# Side-chain edits to an antibody against a bacterial ABM domain

A methionine sits on a strand of this bacterial ABM domain-containing protein, between a leucine-rich helical surface and an acidic loop. That site was the target for a ranked series of antibody Fv variants. All structures and binding effects described here were computed, and none was measured.

Target sequence: MSQFTNIAFIRARSGKTEVLGQQLMSLIAPSRHEPGCLAYTIHQGRDEPNEWFIHEVWRSPEDLAAHLERPYVKAFLAQLPALMDGEIDMRAFQLIDLEPA

Starting antibody: VH: EVQLLESGGGLVQPGGSLRLSCAASGFYFIIYTISWVRQAPGKGLEWVSSIFGAEDTTYYADSVKGRFTISRDNSKNTLYLQMNSLRAEDTAVYYCARLSSGSSSRSRVKHVWGQGTTVTVSS VL: QAVLTQPASLSASPGASASLTCTLRSGINVGDYSIYWYQQKPGSPPQYLLRYKSDSDKQQGSGVPSRFSGSKDASANAGILLISGLQSEDEADYYCMIHDDDLRVFGGGTKLTVL

A model of the two together, with the target as the first chain:
Amino acid sequence: MSQFTNIAFIRARSGKTEVLGQQLMSLIAPSRHEPGCLAYTIHQGRDEPNEWFIHEVWRSPEDLAAHLERPYVKAFLAQLPALMDGEIDMRAFQLIDLEPA
Amino acid sequence: EVQLLESGGGLVQPGGSLRLSCAASGFYFIIYTISWVRQAPGKGLEWVSSIFGAEDTTYYADSVKGRFTISRDNSKNTLYLQMNSLRAEDTAVYYCARLSSGSSSRSRVKHVWGQGTTVTVSS
Amino acid sequence: QAVLTQPASLSASPGASASLTCTLRSGINVGDYSIYWYQQKPGSPPQYLLRYKSDSDKQQGSGVPSRFSGSKDASANAGILLISGLQSEDEADYYCMIHDDDLRVFGGGTKLTVL
Repeated sequence: MSQFTNIAFIRARSGKTEVLGQQLMSLIAPSRHEPGCLAYTIHQGRDEPNEWFIHEVWRSPEDLAAHLERPYVKAFLAQLPALMDGEIDMRAFQLIDLEPA
Repeated sequence: EVQLLESGGGLVQPGGSLRLSCAASGFYFIIYTISWVRQAPGKGLEWVSSIFGAEDTTYYADSVKGRFTISRDNSKNTLYLQMNSLRAEDTAVYYCARLSSGSSSRSRVKHVWGQGTTVTVSS
Repeated sequence: QAVLTQPASLSASPGASASLTCTLRSGINVGDYSIYWYQQKPGSPPQYLLRYKSDSDKQQGSGVPSRFSGSKDASANAGILLISGLQSEDEADYYCMIHDDDLRVFGGGTKLTVL
């Protein structure tokens, strides 16, 4: 099984919350068009609106690695140090579900 | 989970060359700054070089500029340090490290050091 | 001249406190930097202890006891690592570090002896 879930937490710098959100939203359509992308959504903190996360599901870890090398993703990553506080906190998860009968 | 593993150290003559490798597991280099830090026998820590982000922006300590080149291979999730024109003062344990910048108390970003690889420059 | 200066050695008794200083050179202000602290025991790589910028902007390393804490002395232009309730296992070398996009600098290290 190669499918996996990735959660990427990103905190906005002071005054950069909405600009970061706009840049995150620009990733949605092109990411979903990648053959290896099974899900891609952006979430903003309700109590702490400067906190964001990307919820993404990929067919394989290799598909995420390829995604990170795409020109539009590289363009986003190049802007990120000016927009974020700290570094991306990226965590991988495994789907746990009921076993088929 | 998150690990860094250095390799490629050895004995080399002055003026020689050596290439160090740093294999990452549990994260992707392209979204973080990764550094080489060295420690000569009985001495303190010295930052050597860093590579930053998707643009492969590189930084070097003055003591190694023009002699060392940092690079990466995304297909292998591996960082390299090409060391040329080696001198006796380059003798050290070389660590690969992820050194956080600008973290807040709410960040969960990990600080990671490898175990180090030893370079000895001697006749 | 050195960007970060640490005393070469410090001794303290078990159960006492040790205050390790990391002084920034003139021309830069300790208030502008996060001060990172690392512990290194012989034969091992450094290990992250904590980061301190302010009381509202700090981070304790995973598994690092609360008796390790950071602070600053603005009048001395210095970061401080306080180790209270000293134990024999705290005997080690301690390094401070600062960075921004263009600069990554370690102090020379302090050897802490617990007598």

HC and LC mark the antibody's heavy and light chains, and residues without either label belong to the target. Numbering is sequential along each chain and follows no antibody scheme. Each variant was made from the running best, initially the starting antibody.

## Variant 1: HC position 106

With HC arginine 106 changed to threonine in CDR-H3, predicted affinity stayed flat. A salt bridge to Glu51 gave way to a hydrogen bond to Arg11, apparently an even trade. The edit was not kept.

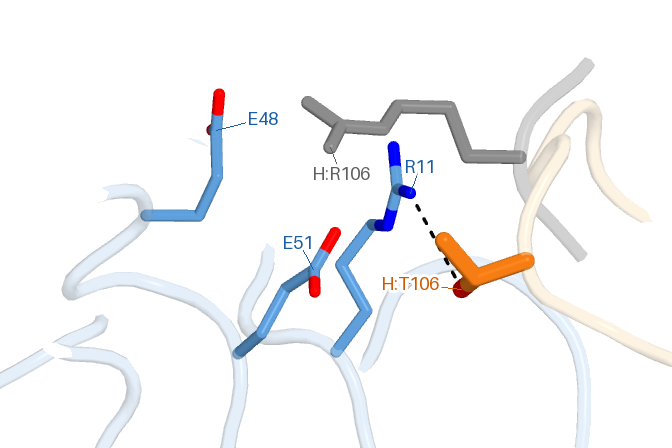
HC arginine 106 to threonine, with the old side chain gray, the new one orange, and target Arg11, Glu48 and Glu51 blue. Only one of the repeated predictions is pictured each time, with dashes for its possible hydrogen bonds; a bond that most other predictions lack is treated as absent in the text.

## Variant 2: HC position 30

HC isoleucine 30 to histidine, in CDR-H1, looked like a step backward in the prediction. Isoleucine had rested against Leu68 and Lys74. Histidine kept Leu68 and hydrogen-bonded to its backbone but lost Lys74, while HC Ile31 lost Ile88. The missing packing probably outweighed both that bond and a new salt bridge from HC Arg98 to Glu87.

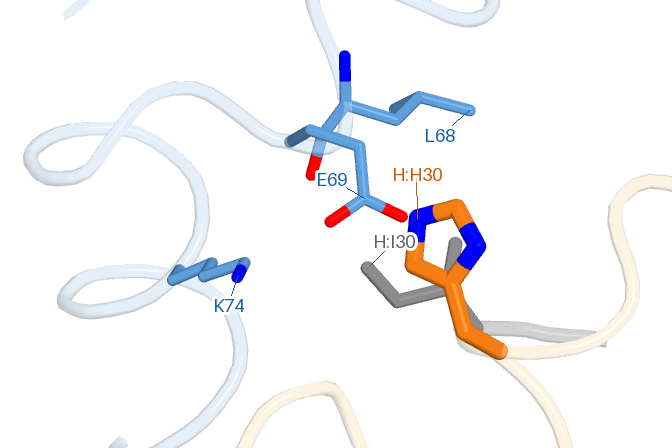
HC isoleucine 30 to histidine, with target Leu68, Glu69 and Lys74.

## Variant 3: HC position 32

Against the target, HC tyrosine 32 to arginine was predicted to outperform the running best. Both residues hydrogen-bonded from CDR-H1 to the Ile88 backbone. Where tyrosine had only leaned on Glu87, arginine formed a salt bridge, likely a better match for the acidic loop. The edit was carried forward.

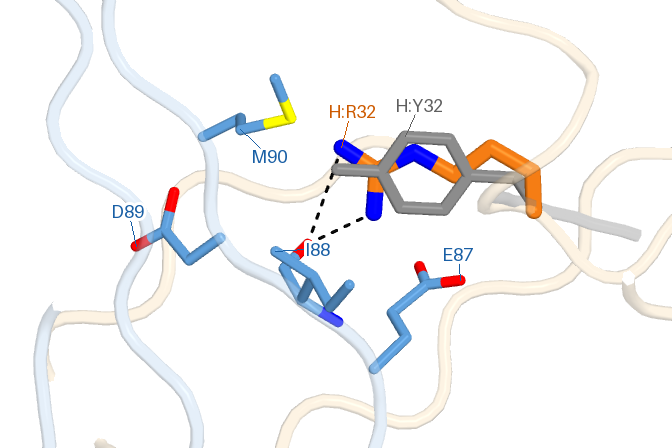
HC tyrosine 32 to arginine, with target Glu87, Ile88, Asp89 and Met90.

## Variant 4: HC position 108

For HC arginine 108 to tryptophan, in CDR-H3, computed affinity was level. The ring removed a positive charge near Arg91, kept the packing there and the backbone hydrogen bond to Asp89, and reached Phe93. Elsewhere, HC Thr33 bonded to Glu87 and HC Phe52 met Met84, but HC Arg106 lost its backbone bond to Arg91. Gains and losses may have cancelled, and the edit was dropped.

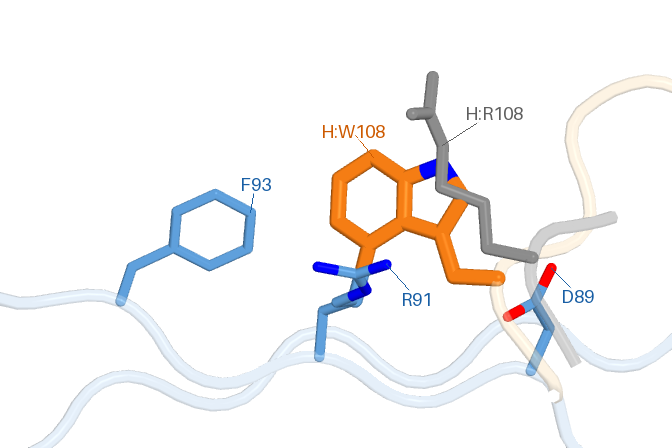
HC arginine 108 to tryptophan, with target Asp89, Arg91 and Phe93.

## Variant 5: HC positions 100 and 103

Pairing HC serine 100 to arginine with HC serine 103 to glutamate looked, honestly, like a wash in the model. In CDR-H3, arginine turned a light touch on Glu87 into packing against Gly86 and Glu87, but sat near positive Arg13. Glutamate traded a hydrogen bond to Asp85 for packing against that acid and Gly86. Like charges may have offset the added contact, and neither edit was kept.

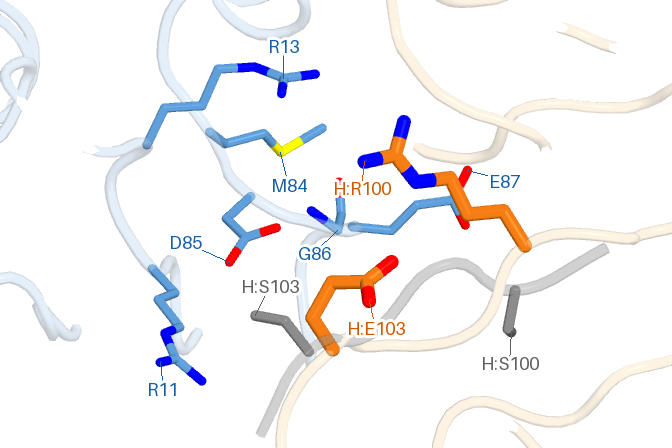
HC serine 100 to arginine and serine 103 to glutamate, with target Arg13, Asp85, Gly86 and Glu87.

## Variant 6: HC position 28

The HC tyrosine 28 to serine form was predicted to perform far worse than the running best. This CDR-H1 ring had covered Leu64, Ala65, Leu68 and Met90. With serine, the antibody could not be placed reliably, so there were no new contacts to read. A small polar residue presumably could not fill that hydrophobic patch.

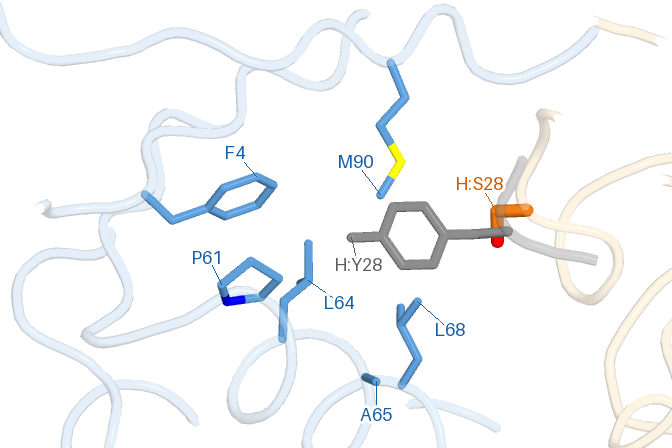
HC tyrosine 28 to serine, with target Leu64, Ala65, Leu68 and Met90.

## Variant 7: HC position 108

HC arginine 108 to histidine sent predicted affinity up. Histidine retained the backbone bond to Asp89 and the packing against Arg91, and replaced the close approach of like charges with a hydrogen bond to Arg91. HC Phe52 also gained Met84. Since tryptophan had removed the charge without benefit, histidine's size or polarity may have mattered here. The edit joined the running best.

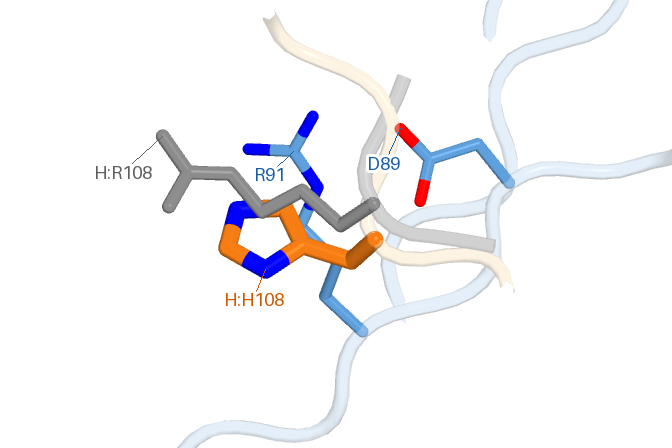
HC arginine 108 to histidine, with target Asp89 and Arg91.

## Variant 8: HC position 32

Returning HC arginine 32 to tyrosine looked like a step backward for modelled binding. The bond to the Ile88 backbone survived, but the Glu87 salt bridge became simple packing and HC Phe52 lost Met84. This mirrored variant 3, and arginine stayed.

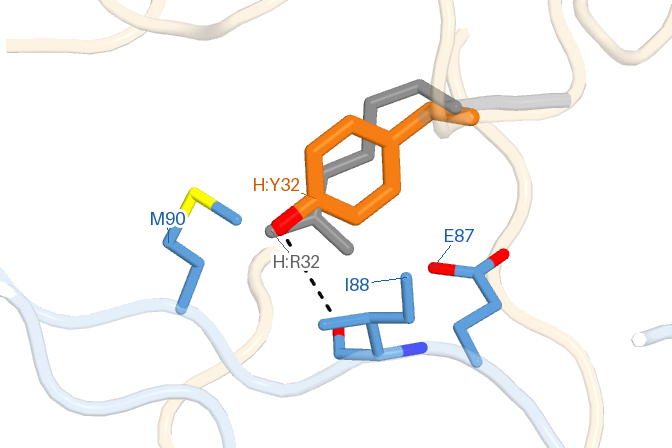
HC arginine 32 to tyrosine, with target Glu87, Ile88 and Met90.

## Variant 9: HC positions 101 and 109

Together, HC serine 101 to leucine and HC valine 109 to glycine were predicted to perform on a par with the running best. In CDR-H3, leucine only grazed Gly86 and Glu87, as serine had, and glycine gave up valine's faint contacts. HC His108 lost its Asp89 bond and Arg91 packing. New salt bridges, HC Arg98 to Glu87 and LC Asp101 to Arg13, perhaps compensated. Neither edit was retained.

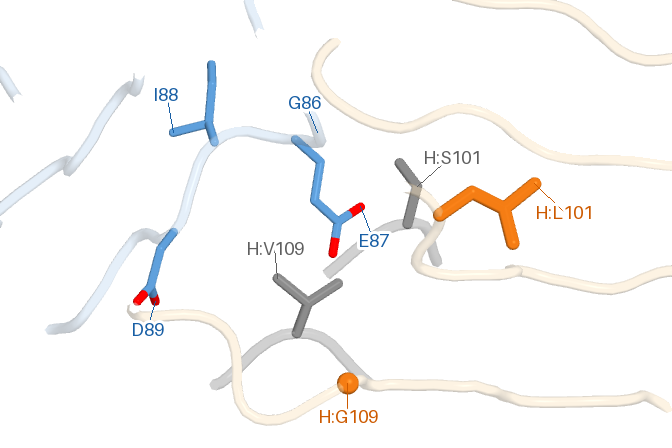
HC serine 101 to leucine and valine 109 to glycine, with target Gly86, Glu87, Ile88 and Asp89.

## Variant 10: HC position 28

With HC tyrosine 28 changed to asparagine, predicted affinity fell steeply. Of the patch that tyrosine had covered, asparagine merely brushed Leu68. HC Ile30 also lost Lys74 and Leu77, and HC Ile31 lost Ile88, suggesting that the ring helped seat its CDR-H1 neighbors.

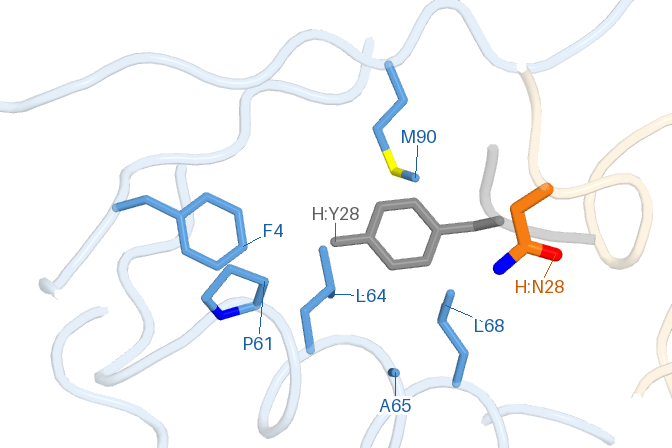
HC tyrosine 28 to asparagine, with target Leu64, Ala65, Leu68 and Met90.

## Variant 11: HC position 52

HC phenylalanine 52 to arginine, in CDR-H2, looked like a large step backward in the prediction. Phenylalanine had lain against Pro81 and Met84, whereas the arginine variant gave no trustworthy binding geometry. A charged group was probably a poor substitute on this nonpolar surface.

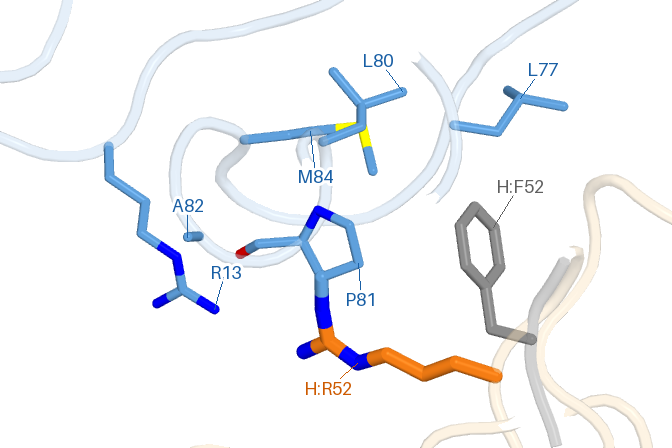
HC phenylalanine 52 to arginine, with target Leu77, Leu80, Pro81 and Met84.

## Variant 12: HC position 28

Against the target, HC tyrosine 28 to valine was predicted to do worse than the running best. Valine held Met90 but lost the helix residues Leu64, Ala65 and Leu68. The penalty was milder than with serine or asparagine, suggesting that hydrophobic character helped but that spanning the patch took a larger side chain.

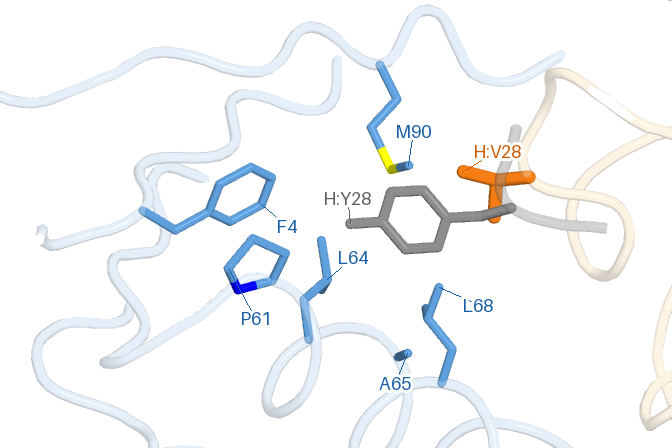
HC tyrosine 28 to valine, with target Leu64, Ala65, Leu68 and Met90.

## Variant 13: HC positions 55 and 101

Combining HC glutamate 55 to glycine with HC serine 101 to arginine moved computed affinity up. HC position 55, in CDR-H2, made no stable contact before or after. Arginine settled against Gly86, which serine had only skimmed. HC Asp56 gained Ala78 and HC Ser103 gained packing against Asp85, while HC Phe52 lost Met84. A more positive antibody may have suited the acidic loop, but neither edit was tested alone. Both were carried forward.

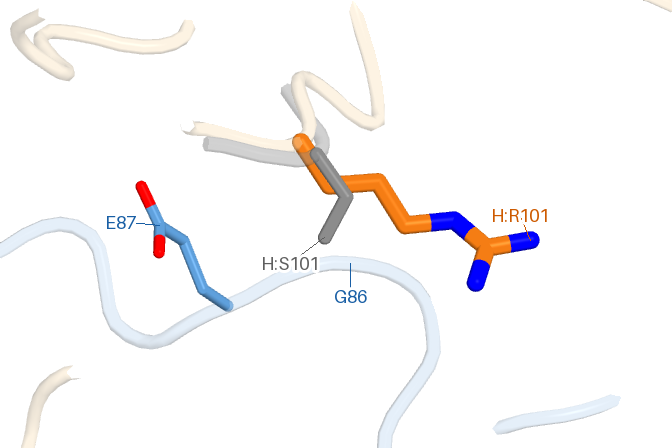
HC serine 101 to arginine, with target Gly86 and Glu87.

## Variant 14: HC position 32

HC arginine 32 to methionine honestly looked like a major setback for predicted binding. In this running best, arginine bonded to the Ile88 backbone without the earlier salt bridge. Methionine found no lasting contact, and HC Ser100 lost its hydrogen bond to Glu87. Unlike arginine and tyrosine, methionine has no side-chain hydrogen-bond donor, which may explain the larger penalty.

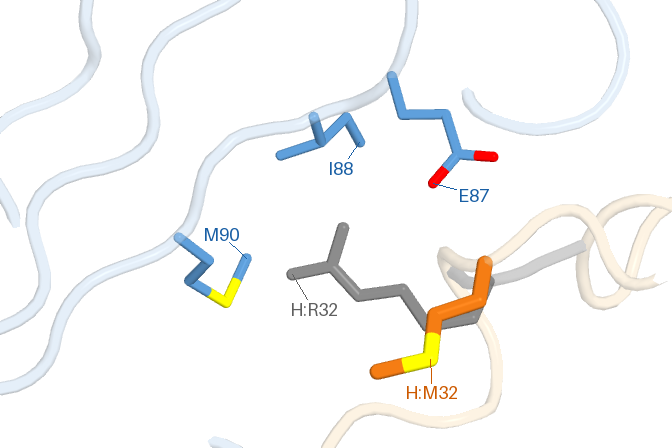
HC arginine 32 to methionine, with target Glu87, Ile88 and Met90.

## Variant 15: HC position 108

Changing HC histidine 108 back to arginine was predicted to roughly match the running best. The Asp89 backbone bond and Arg91 packing disappeared, and positive charge again sat near Arg91. The contacts did not explain this tie, given variant 7. Histidine stayed.

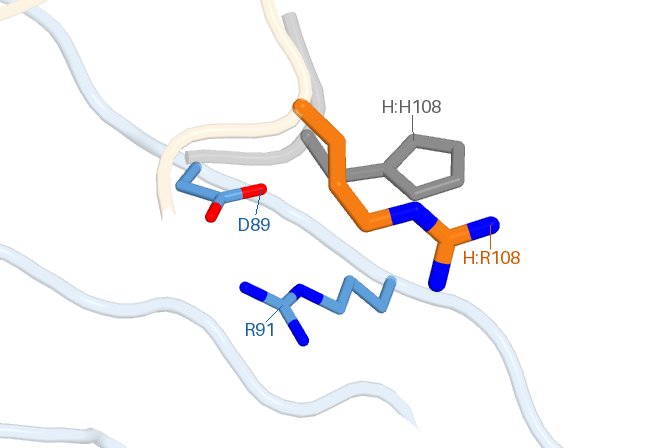
HC histidine 108 to arginine, with target Asp89 and Arg91.

## Variant 16: HC positions 56 and 103

For HC aspartate 56 to asparagine with HC serine 103 to threonine, predicted affinity was flat. Asparagine loosened the CDR-H2 contact with Ala78, and threonine sat against Asp85 as serine had. These conservative edits changed little and were not kept.

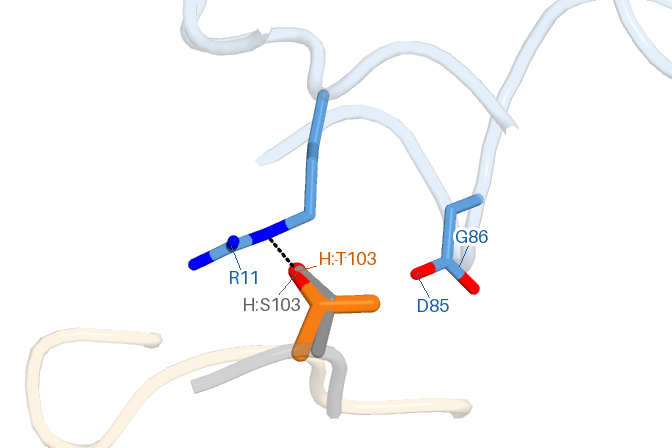
HC serine 103 to threonine, with target Arg11, Asp85 and Gly86.

## The overall best

Variant 13 finished on top, with predicted binding far better than the start's. It carried HC tyrosine 32 to arginine, HC glutamate 55 to glycine, HC serine 101 to arginine and HC arginine 108 to histidine.

Final antibody: VH: EVQLLESGGGLVQPGGSLRLSCAASGFYFIIRTISWVRQAPGKGLEWVSSIFGAGDTTYYADSVKGRFTISRDNSKNTLYLQMNSLRAEDTAVYYCARLSRGSSSRSHVKHVWGQGTTVTVSS VL: QAVLTQPASLSASPGASASLTCTLRSGINVGDYSIYWYQQKPGSPPQYLLRYKSDSDKQQGSGVPSRFSGSKDASANAGILLISGLQSEDEADYYCMIHDDDLRVFGGGTKLTVL

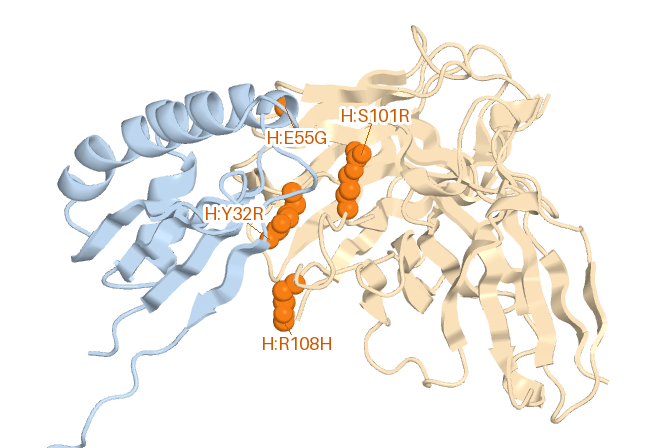
The final complex, with the target pale blue, the antibody pale orange, and side chains that differ from the start as orange spheres.

## What this target wants

The predictions favored aromatic and aliphatic side chains on the helical surface: tyrosine at HC 28 spanning Leu64, Leu68 and Met90, phenylalanine at HC 52 against Pro81, and isoleucine over histidine at HC 30.

At the acidic loop, they favored a hydrogen-bond donor at HC 32 that reached the Ile88 backbone, with arginine the best tried. HC Gly55 and HC Arg101 were favored as a pair. Histidine at HC 108, beside Arg91, helped in one background but made little difference in another, and most other CDR-H3 edits were neutral.

The predictions argued most strongly against small polar residues at HC 28, arginine at HC 52, and a side chain unable to donate a hydrogen bond at HC 32.